# Fitting a nanobody to a basic face of an XRE regulator

How should a binder meet a surface crowded with arginine and lysine? These side chains offer both charged tips for pairing and long stems for packing, and each binder position has to suit what lies opposite. The target here is an XRE family transcriptional regulator from Eubacteriales, and the binder is a nanobody. All structures and changes in binding come from computation, with none measured.

Target: MDANYREIGRRIARRRKQLGLKQSEVEELADIGYKYLSNIERGISIPSIEVILRLSAALDTTPDEFLVGTAHTENEDWKQVAQLLSTLSPAQLKLARSLLVWLSEQELA

Starting nanobody: QVQLQESGGGLVQPGGSLRLSCAASGSVSSISLMGWYRQPPGKQREWVATIWDDGDTDYADSVKGRFAISRDNAKNTVYLQMNDLKPEDTAVYYCNADTPDDESWGQGTQVTVSS

This is the structural model for those sequences.
């Protein structure tokens, strides 16, 4: 499974820029090598899980900020629907579940 | 080495517009992204906008819809079009460029929004 490493890198860069940090400062905080963050932010280097954890700690956030929605799947249409569901209140989710059950019972082309 | 020179700052009334320019020189062939930061009076420097080498852009929430970043690759110049300016946009605006080996900052250009 290929992840969208360009998007992951962009999110890391966005968080760093929001905090006003230089790449070298983040590399020091995360204890990672010279120039490595630049390559990660551009999607050239693939960060390990450990590096992601170090970066999330250094940038005062959690790994999900960098990773959510970046995994490639064969069919991504359901992800757009899932995103809509995540914005709903508990009452709205209960109704949406009933609607989805009804929909799953229909024979569509 | 990449050297950055900002220009276009000045005094403008609320609701007005300014366009900042950042011209890059030196080892410019390796620049992969450029952006703008600002430092309001008495506050820490904050991120404003970024443009990547594929033309993708990103903005701080406080400027979305009012500011537009663009890049002229032939001139190695990045622009920040600032519209509907407000007093809270008053700051020194800094240009930034990233390369594989280095990152560069300009010396800043003052933008003042006051009646």
């Amino acid at each position: 499974m290929d992840a969208n490493y360009r998007e992951i890198g962009r999110r890391i860069a966005r968080r760093r820029k929001q905090l006003g940090l230089k790449q070298s400062e983040v590399e020091e905080l995360a204890d990672i090598g010279y120039k490595y963050l630049s390559n990660i932010e551009r999607g050239i280097s693939i960060p390990s899980i450990e590096v992601i954890l170090r970066l999330s700690a250094a940038l005062d956030t959690t790994p999900d900020e960098f990773l959510v929605g970046t995994a490639h799947t064969e069919n991504e249409d359901w992800k757009q629907v899932a995103q809509l569901l995540s914005t709903l209140s508990p009452a709205q989710l209960k109704l949406a579940r009933s609607l989805l059950v009804w929909l799953s019972e229909q024979e569509l082309a | 080495q990449v050297q950055l020179q900002e220009s276009g700052g000045g005094l403008v009334q609320p609701g007005g517009s300014l366009r900042l320019s950042c011209a890059a020189s030196g080892s410019v062939s390796s620049i992969s992204l450029m952006g703008w930061y600002r430092q309001p009076p008495g506050k820490q420097r904050e991120w404003v906008a970024t443009i990547w080498d594929d033309g993708d852009t990103d903005y701080a929430d406080s400027v979305k819809g009012r500011f537009a970043i663009s890049r002229d690759n032939a001139k190695n110049t990045v622009y920040l079009q600032m519209n509907d300016l407000k007093p809270e946009d008053t700051a020194v605006y800094y240009c930034n460029a990233d390369t594989p080996d280095d990152e560069s900052w300009g010396q800043g250009t003052q933008v003042t929004v006051s009646s």

Numbering is sequential along each chain. Every trial makes replacements in the running best, initially the starting nanobody, and is compared with it.

## The CDR2 and CDR3 loops

Q: Trial 1 makes Asp53→Tyr in CDR2 and Asp98→Thr in CDR3. What happens?

A: Predicted affinity is lower. Asp53 forms a salt bridge with target Arg6, and Asp98 with target Arg16. Neither new side chain is charged, and the variant has no reliable pose. Either loss could be responsible.

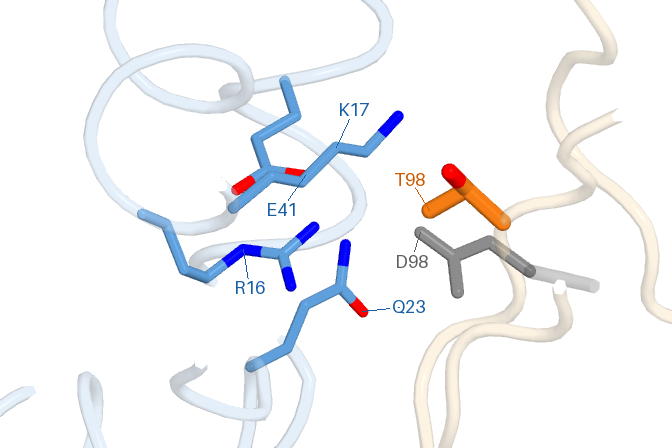
Asp98→Thr near target Arg16, Lys17 and Glu41, with the old side chain gray, the new one orange and target residues blue. Here and below, any dashes link polar atoms that lie close in one sampled model; the text counts only contacts that most of the models share.

Q: Trial 2 makes Pro100→Leu in CDR3. How does it rank?

A: About level, so the running best stays. Leucine rests against target Arg42 as proline does, suggesting that either nonpolar side chain serves. Binder Ser30 and Thr99 gain backbone hydrogen bonds to Arg42, without evident benefit.

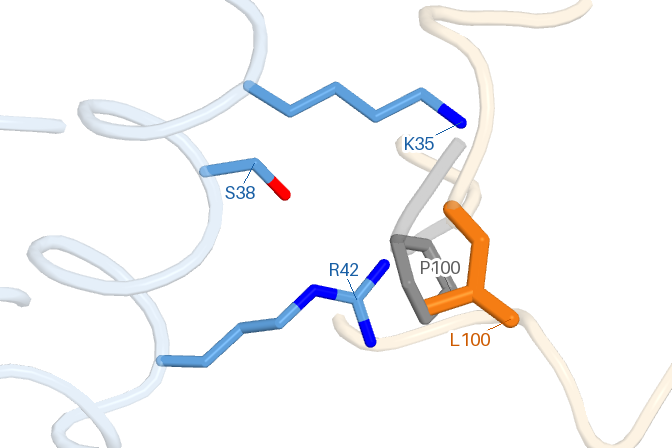
Pro100→Leu with target Lys35, Ser38 and Arg42.

Q: Trial 3 pairs Asp56→Val in CDR2 with Glu103→Gln in CDR3. What is predicted?

A: Affinity is predicted to be higher, and this becomes the running best. Val56 keeps the packing against target Arg10, and Gln103 against target Lys22, while the salt bridges to Arg10 and Arg16 disappear. Binder Asp54 and Asp98 also pair with those arginines, so the removed charges may be redundant.

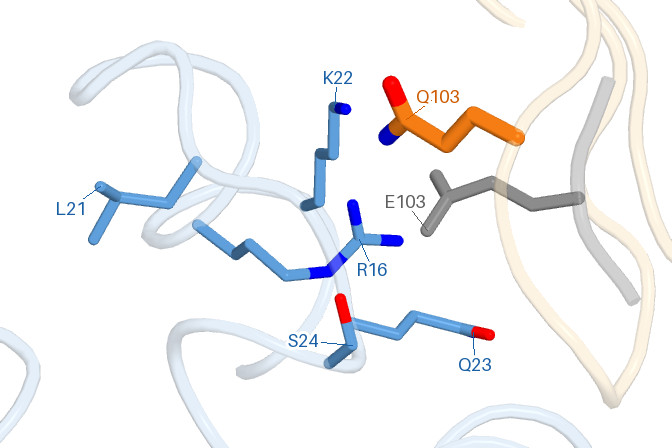
Glu103→Gln with target Arg16, Lys22 and Gln23.

Q: Trial 4 combines Asp54→Leu in CDR2 with Pro100→Ala. How does it fare?

A: It ranks far lower, and no dependable pose emerges. Asp54 bridges target Arg6 and Arg10, which leucine cannot do, whereas Pro100 only grazes target Lys35 and Ser38 in the running best. The lost acid is the likelier cause.

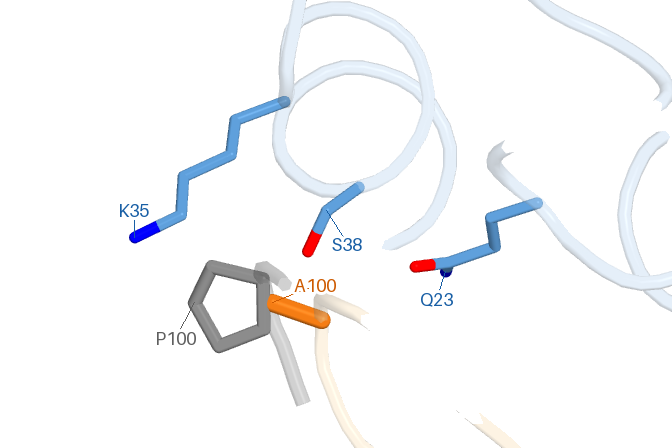
Pro100→Ala with target Gln23, Lys35 and Ser38.

Q: Trial 5 makes Trp52→Phe in CDR2, with Asp98→Leu and Gln103→Glu. What follows?

A: The calculation strongly disfavors it and cannot place it with confidence. The ring against target Arg10 shrinks, and Asp98, now bridging target Arg16 and Lys17, loses its charge. Restoring an acid at 103, beside target Lys22, does not rescue the combination.

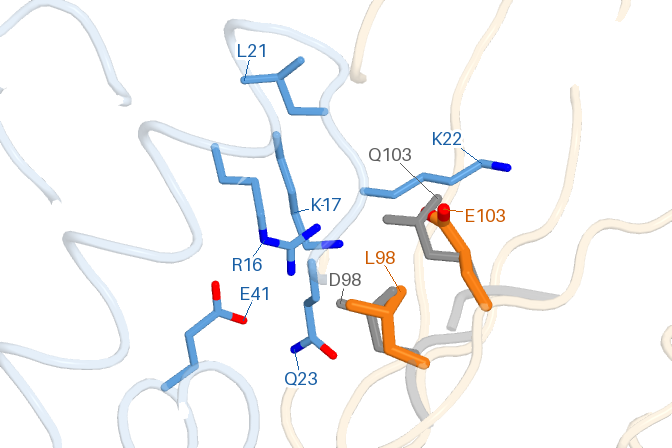
Asp98→Leu and Gln103→Glu laid onto the earlier design's pose, with target Arg16, Lys17 and Lys22.

Q: Trial 6 tests Asp98→Gln with Pro100→Trp. Where does it rank?

A: Far lower, with no trustworthy pose. Glutamine can hydrogen-bond but cannot offset the charges of target Arg16 and Lys17. Bulky tryptophan in place of a lightly touching proline may add to the cost.

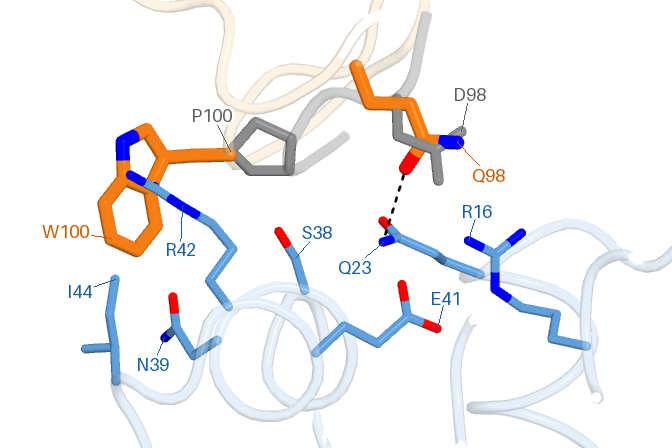
Pro100→Trp and Asp98→Gln with target Arg16, Ser38, Glu41 and Arg42.

Q: Trial 7 puts Asp98→Tyr, Asp101→Trp and Gln103→Tyr into CDR3. What is the effect?

A: The set is predicted to diminish binding greatly, and its pose is uncertain. Aromatic rings can lie against cations, but these replace the acids paired with target Arg16, Lys17 and Lys35, along with the glutamine on target Lys22.

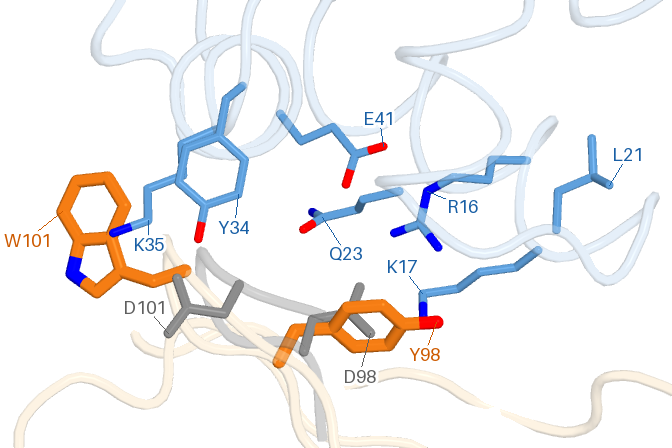
Asp98→Tyr and Asp101→Trp laid onto the earlier design's pose, with target Arg16, Lys17, Tyr34 and Lys35.

## Across the three loops

Q: Trial 8 joins Ser32→Pro in CDR1 to Trp52→Phe and Asp98→Met. What results?

A: Predicted affinity is much lower, without a credible pose. Ser32 lies against target Arg42, and proline may reshape its loop, while the ring on target Arg10 gets smaller. Methionine also removes the charge at 98, a recurring feature of variants that lose their pose.

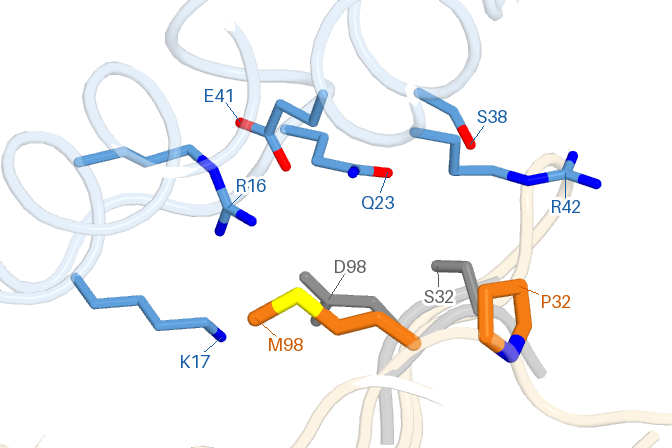
Asp98→Met and Ser32→Pro laid onto the earlier design's pose, with target Arg16, Lys17 and Arg42.

Q: Trial 9 makes Asp54→Glu and Asp58→Ser in CDR2, plus Asp101→Asn. How does it compare?

A: It ranks about the same and is not kept. Glu54 preserves the bridges to target Arg6 and Arg10. Ser58 trades a salt bridge for a hydrogen bond to target Arg14. Asn101 gives up the bridge to target Lys35 but packs against it and Tyr34, with hydrogen bonds involving target Gln23 and Glu27. Neutral polar contacts can apparently substitute at 58 and 101.

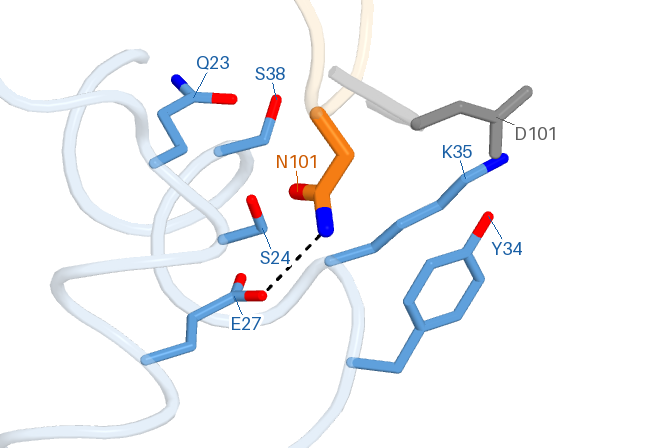
Asp101→Asn with target Gln23, Glu27, Tyr34 and Lys35.

Q: Trial 10 makes only Thr50→Glu, in CDR2. What is predicted?

A: Affinity is predicted to fall, and the pose becomes unreliable. Thr50 packs against target Lys17, so an acid looks complementary. Perhaps the longer side chain has no room, or its charge is buried unpaired.

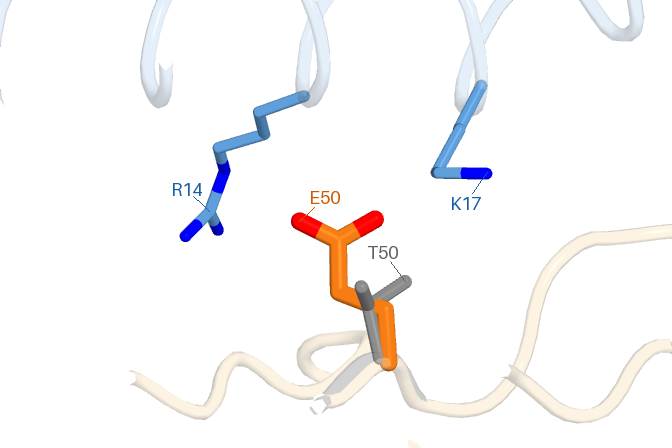
Thr50→Glu laid onto the earlier design's pose, with target Arg14 and Lys17.

Q: Trial 11 makes Asp98→Tyr alone. How does it rank?

A: Far lower, with no convincing pose. One replacement here is enough for a large predicted loss. Since small, polar and nonpolar neutral residues at 98 also accompany losses, the missing charge opposite target Arg16 and Lys17 is the simplest explanation, even though the aspartate sits near the target's acidic Glu41.

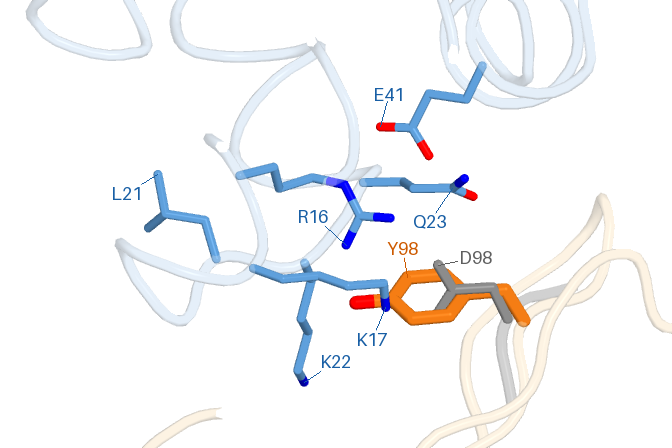
Asp98→Tyr laid onto the earlier design's pose, with target Arg16, Lys17 and Glu41.

Q: Trial 12 combines Asp53→Asn, Asp98→Glu and Gln103→Asp. What happens?

A: The calculation favors the set, which becomes the running best. Glu98 keeps both bridges to target Arg16 and Lys17 and remains near Glu41. Asn53 and Asp103 make no persistent contact, giving up target Arg6 and Lys22, while binder Asp61 in the framework gains a bridge to target Arg14. Glutamate's longer reach may help, but no single replacement can be credited.

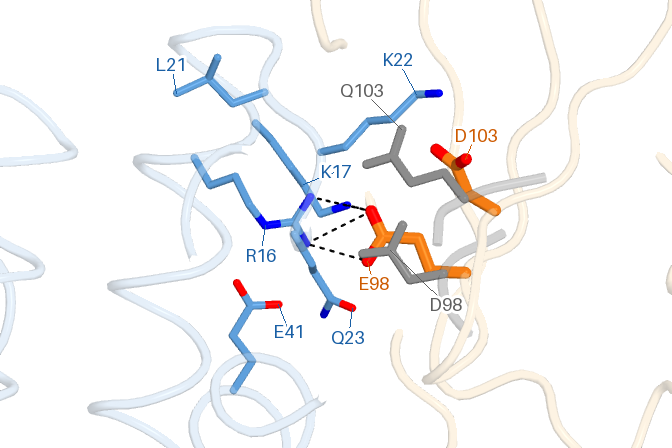
Asp98→Glu and Gln103→Asp with target Arg16, Lys17, Lys22 and Glu41.

Q: Trial 13 makes Pro100→Ala alone. What is the outcome?

A: Predicted affinity is essentially unchanged, and proline stays. Its packing against target Arg42 gives way to faint contacts with that residue, Gln23, Lys35 and Ser38. Although the background differs, this points to Asp54→Leu as the cause of the drop in trial 4.

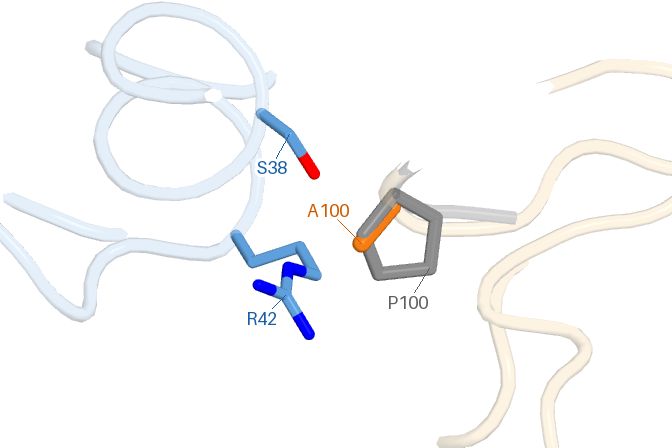
Pro100→Ala with target Ser38 and Arg42.

Q: Trial 14 makes Thr50→Ser, Val56→Leu and Asp101→Ser. How does it fare?

A: It ranks lower. Ser50, like threonine, only brushes target Lys17, and Leu56 reaches target Arg6 as well as Arg10. Ser101 rests on target Tyr34 without the Lys35 bridge. Binder Asp58 gains a bridge to Arg10, but Ser32, Trp47 and Trp52 each lose a packing contact, which may reflect a poorer overall fit.

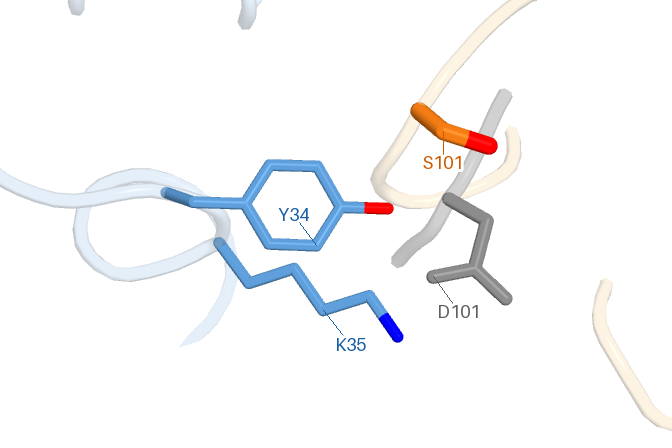
Asp101→Ser with target Tyr34 and Lys35.

## CDR1 and its neighbors

Q: Trial 15 combines Leu33→Ile in CDR1 with Trp52→Phe and Asp58→Thr. What is predicted?

A: These replacements are predicted to diminish binding. Ile33 still lies against target Lys17. Phe52 keeps target Arg10 and Ala13 but no longer reaches Glu41, and Thr58 touches target Arg14 without a salt bridge. Binder Asp54 also loses its bridge to Arg6. Several modest losses may add up.

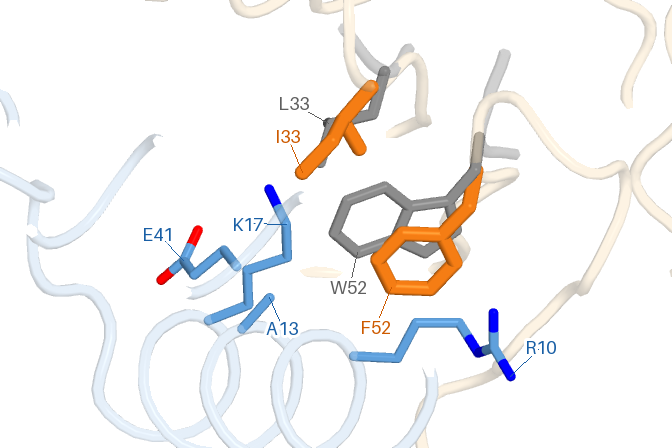
Trp52→Phe and Leu33→Ile with target Arg10, Ala13, Lys17 and Glu41.

Q: Trial 16 makes Leu33→Trp, Val56→Glu and Pro100→His. Where does it rank?

A: Lower. Trp33 spreads from target Lys17 to Glu41 and Arg42, Glu56 adds a bridge to target Arg10, and His100 makes hydrogen bonds with target Ser38 and Asn39. Binder Tyr59 loses a backbone hydrogen bond to Arg14, and some packing goes elsewhere, but the contacts do not clearly explain the decline.

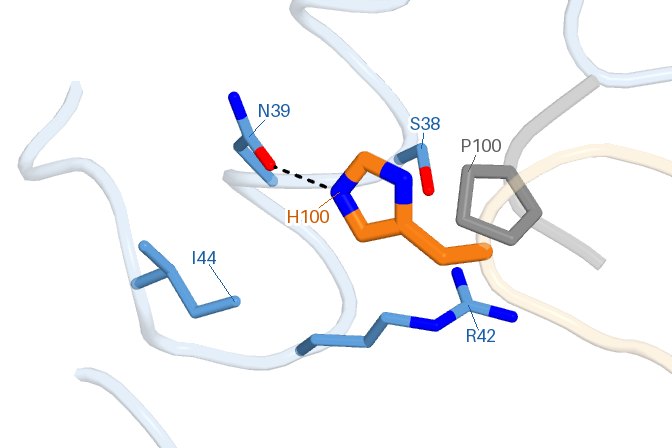
Pro100→His with target Ser38, Asn39 and Arg42.

Q: Trial 17 makes Leu33→Asn alone. What is the effect?

A: It is predicted to boost binding and becomes the running best. Leucine only packs against target Lys17, whereas asparagine hydrogen-bonds to it. The lysine's charged tip plausibly prefers a polar partner, something the isoleucine and tryptophan variants do not supply either.

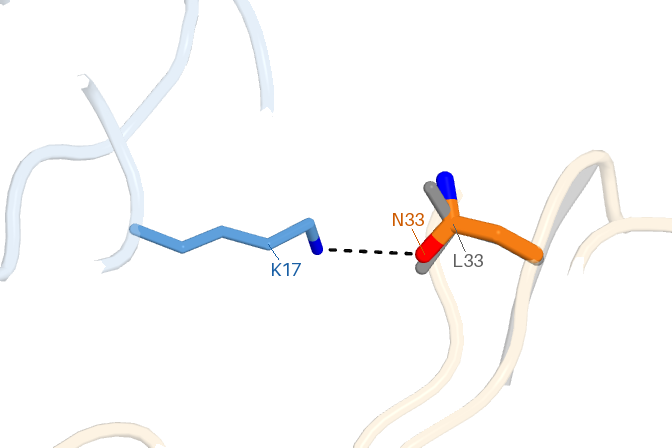
Leu33→Asn with target Lys17.

## The assembled interface

The best design overall carries Asn33, Asn53, Val56, Glu98 and Asp103. It ranks far above the start, and its predicted interface is moderately confident.

Final nanobody: QVQLQESGGGLVQPGGSLRLSCAASGSVSSISNMGWYRQPPGKQREWVATIWNDGVTDYADSVKGRFAISRDNAKNTVYLQMNDLKPEDTAVYYCNAETPDDDSWGQGTQVTVSS

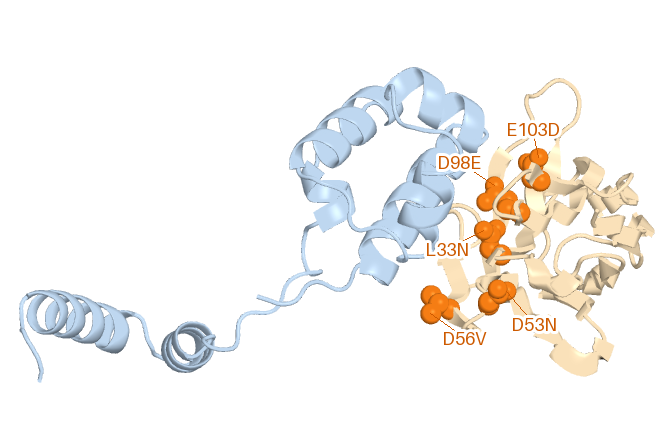
The whole final complex, with the target pale blue, the binder pale orange and side chains that differ from the start as orange spheres.

## What this target wants

The predictions favor acids at particular binder positions. The clearest is 98, facing target Arg16 and Lys17, where every neutral residue tried accompanies a loss. Position 54 also appears to need aspartate or glutamate, facing target Arg10 and sometimes Arg6. At 33, a small polar side chain that hydrogen-bonds to Lys17 is favored.

Around these, binder Trp47 covers target Arg14, Lys17 and Gln18, while Trp52 covers Arg10 and Ala13, and Val56 adds packing on Arg10. Binder Asp58 and Asp61 pair with Arg14, and Asp101 with Lys35, though neutral polar residues at 58 and 101 can be tolerated. The salt bridges at 53, 56 and 103 appear dispensable, and 100 accepts proline, leucine or alanine.

The predictions argue against neutralizing 98 or 54 and against glutamate at 50. Phenylalanine at 52 and bulky rings at 33 or 100 also merit caution, although they are tested only alongside other replacements.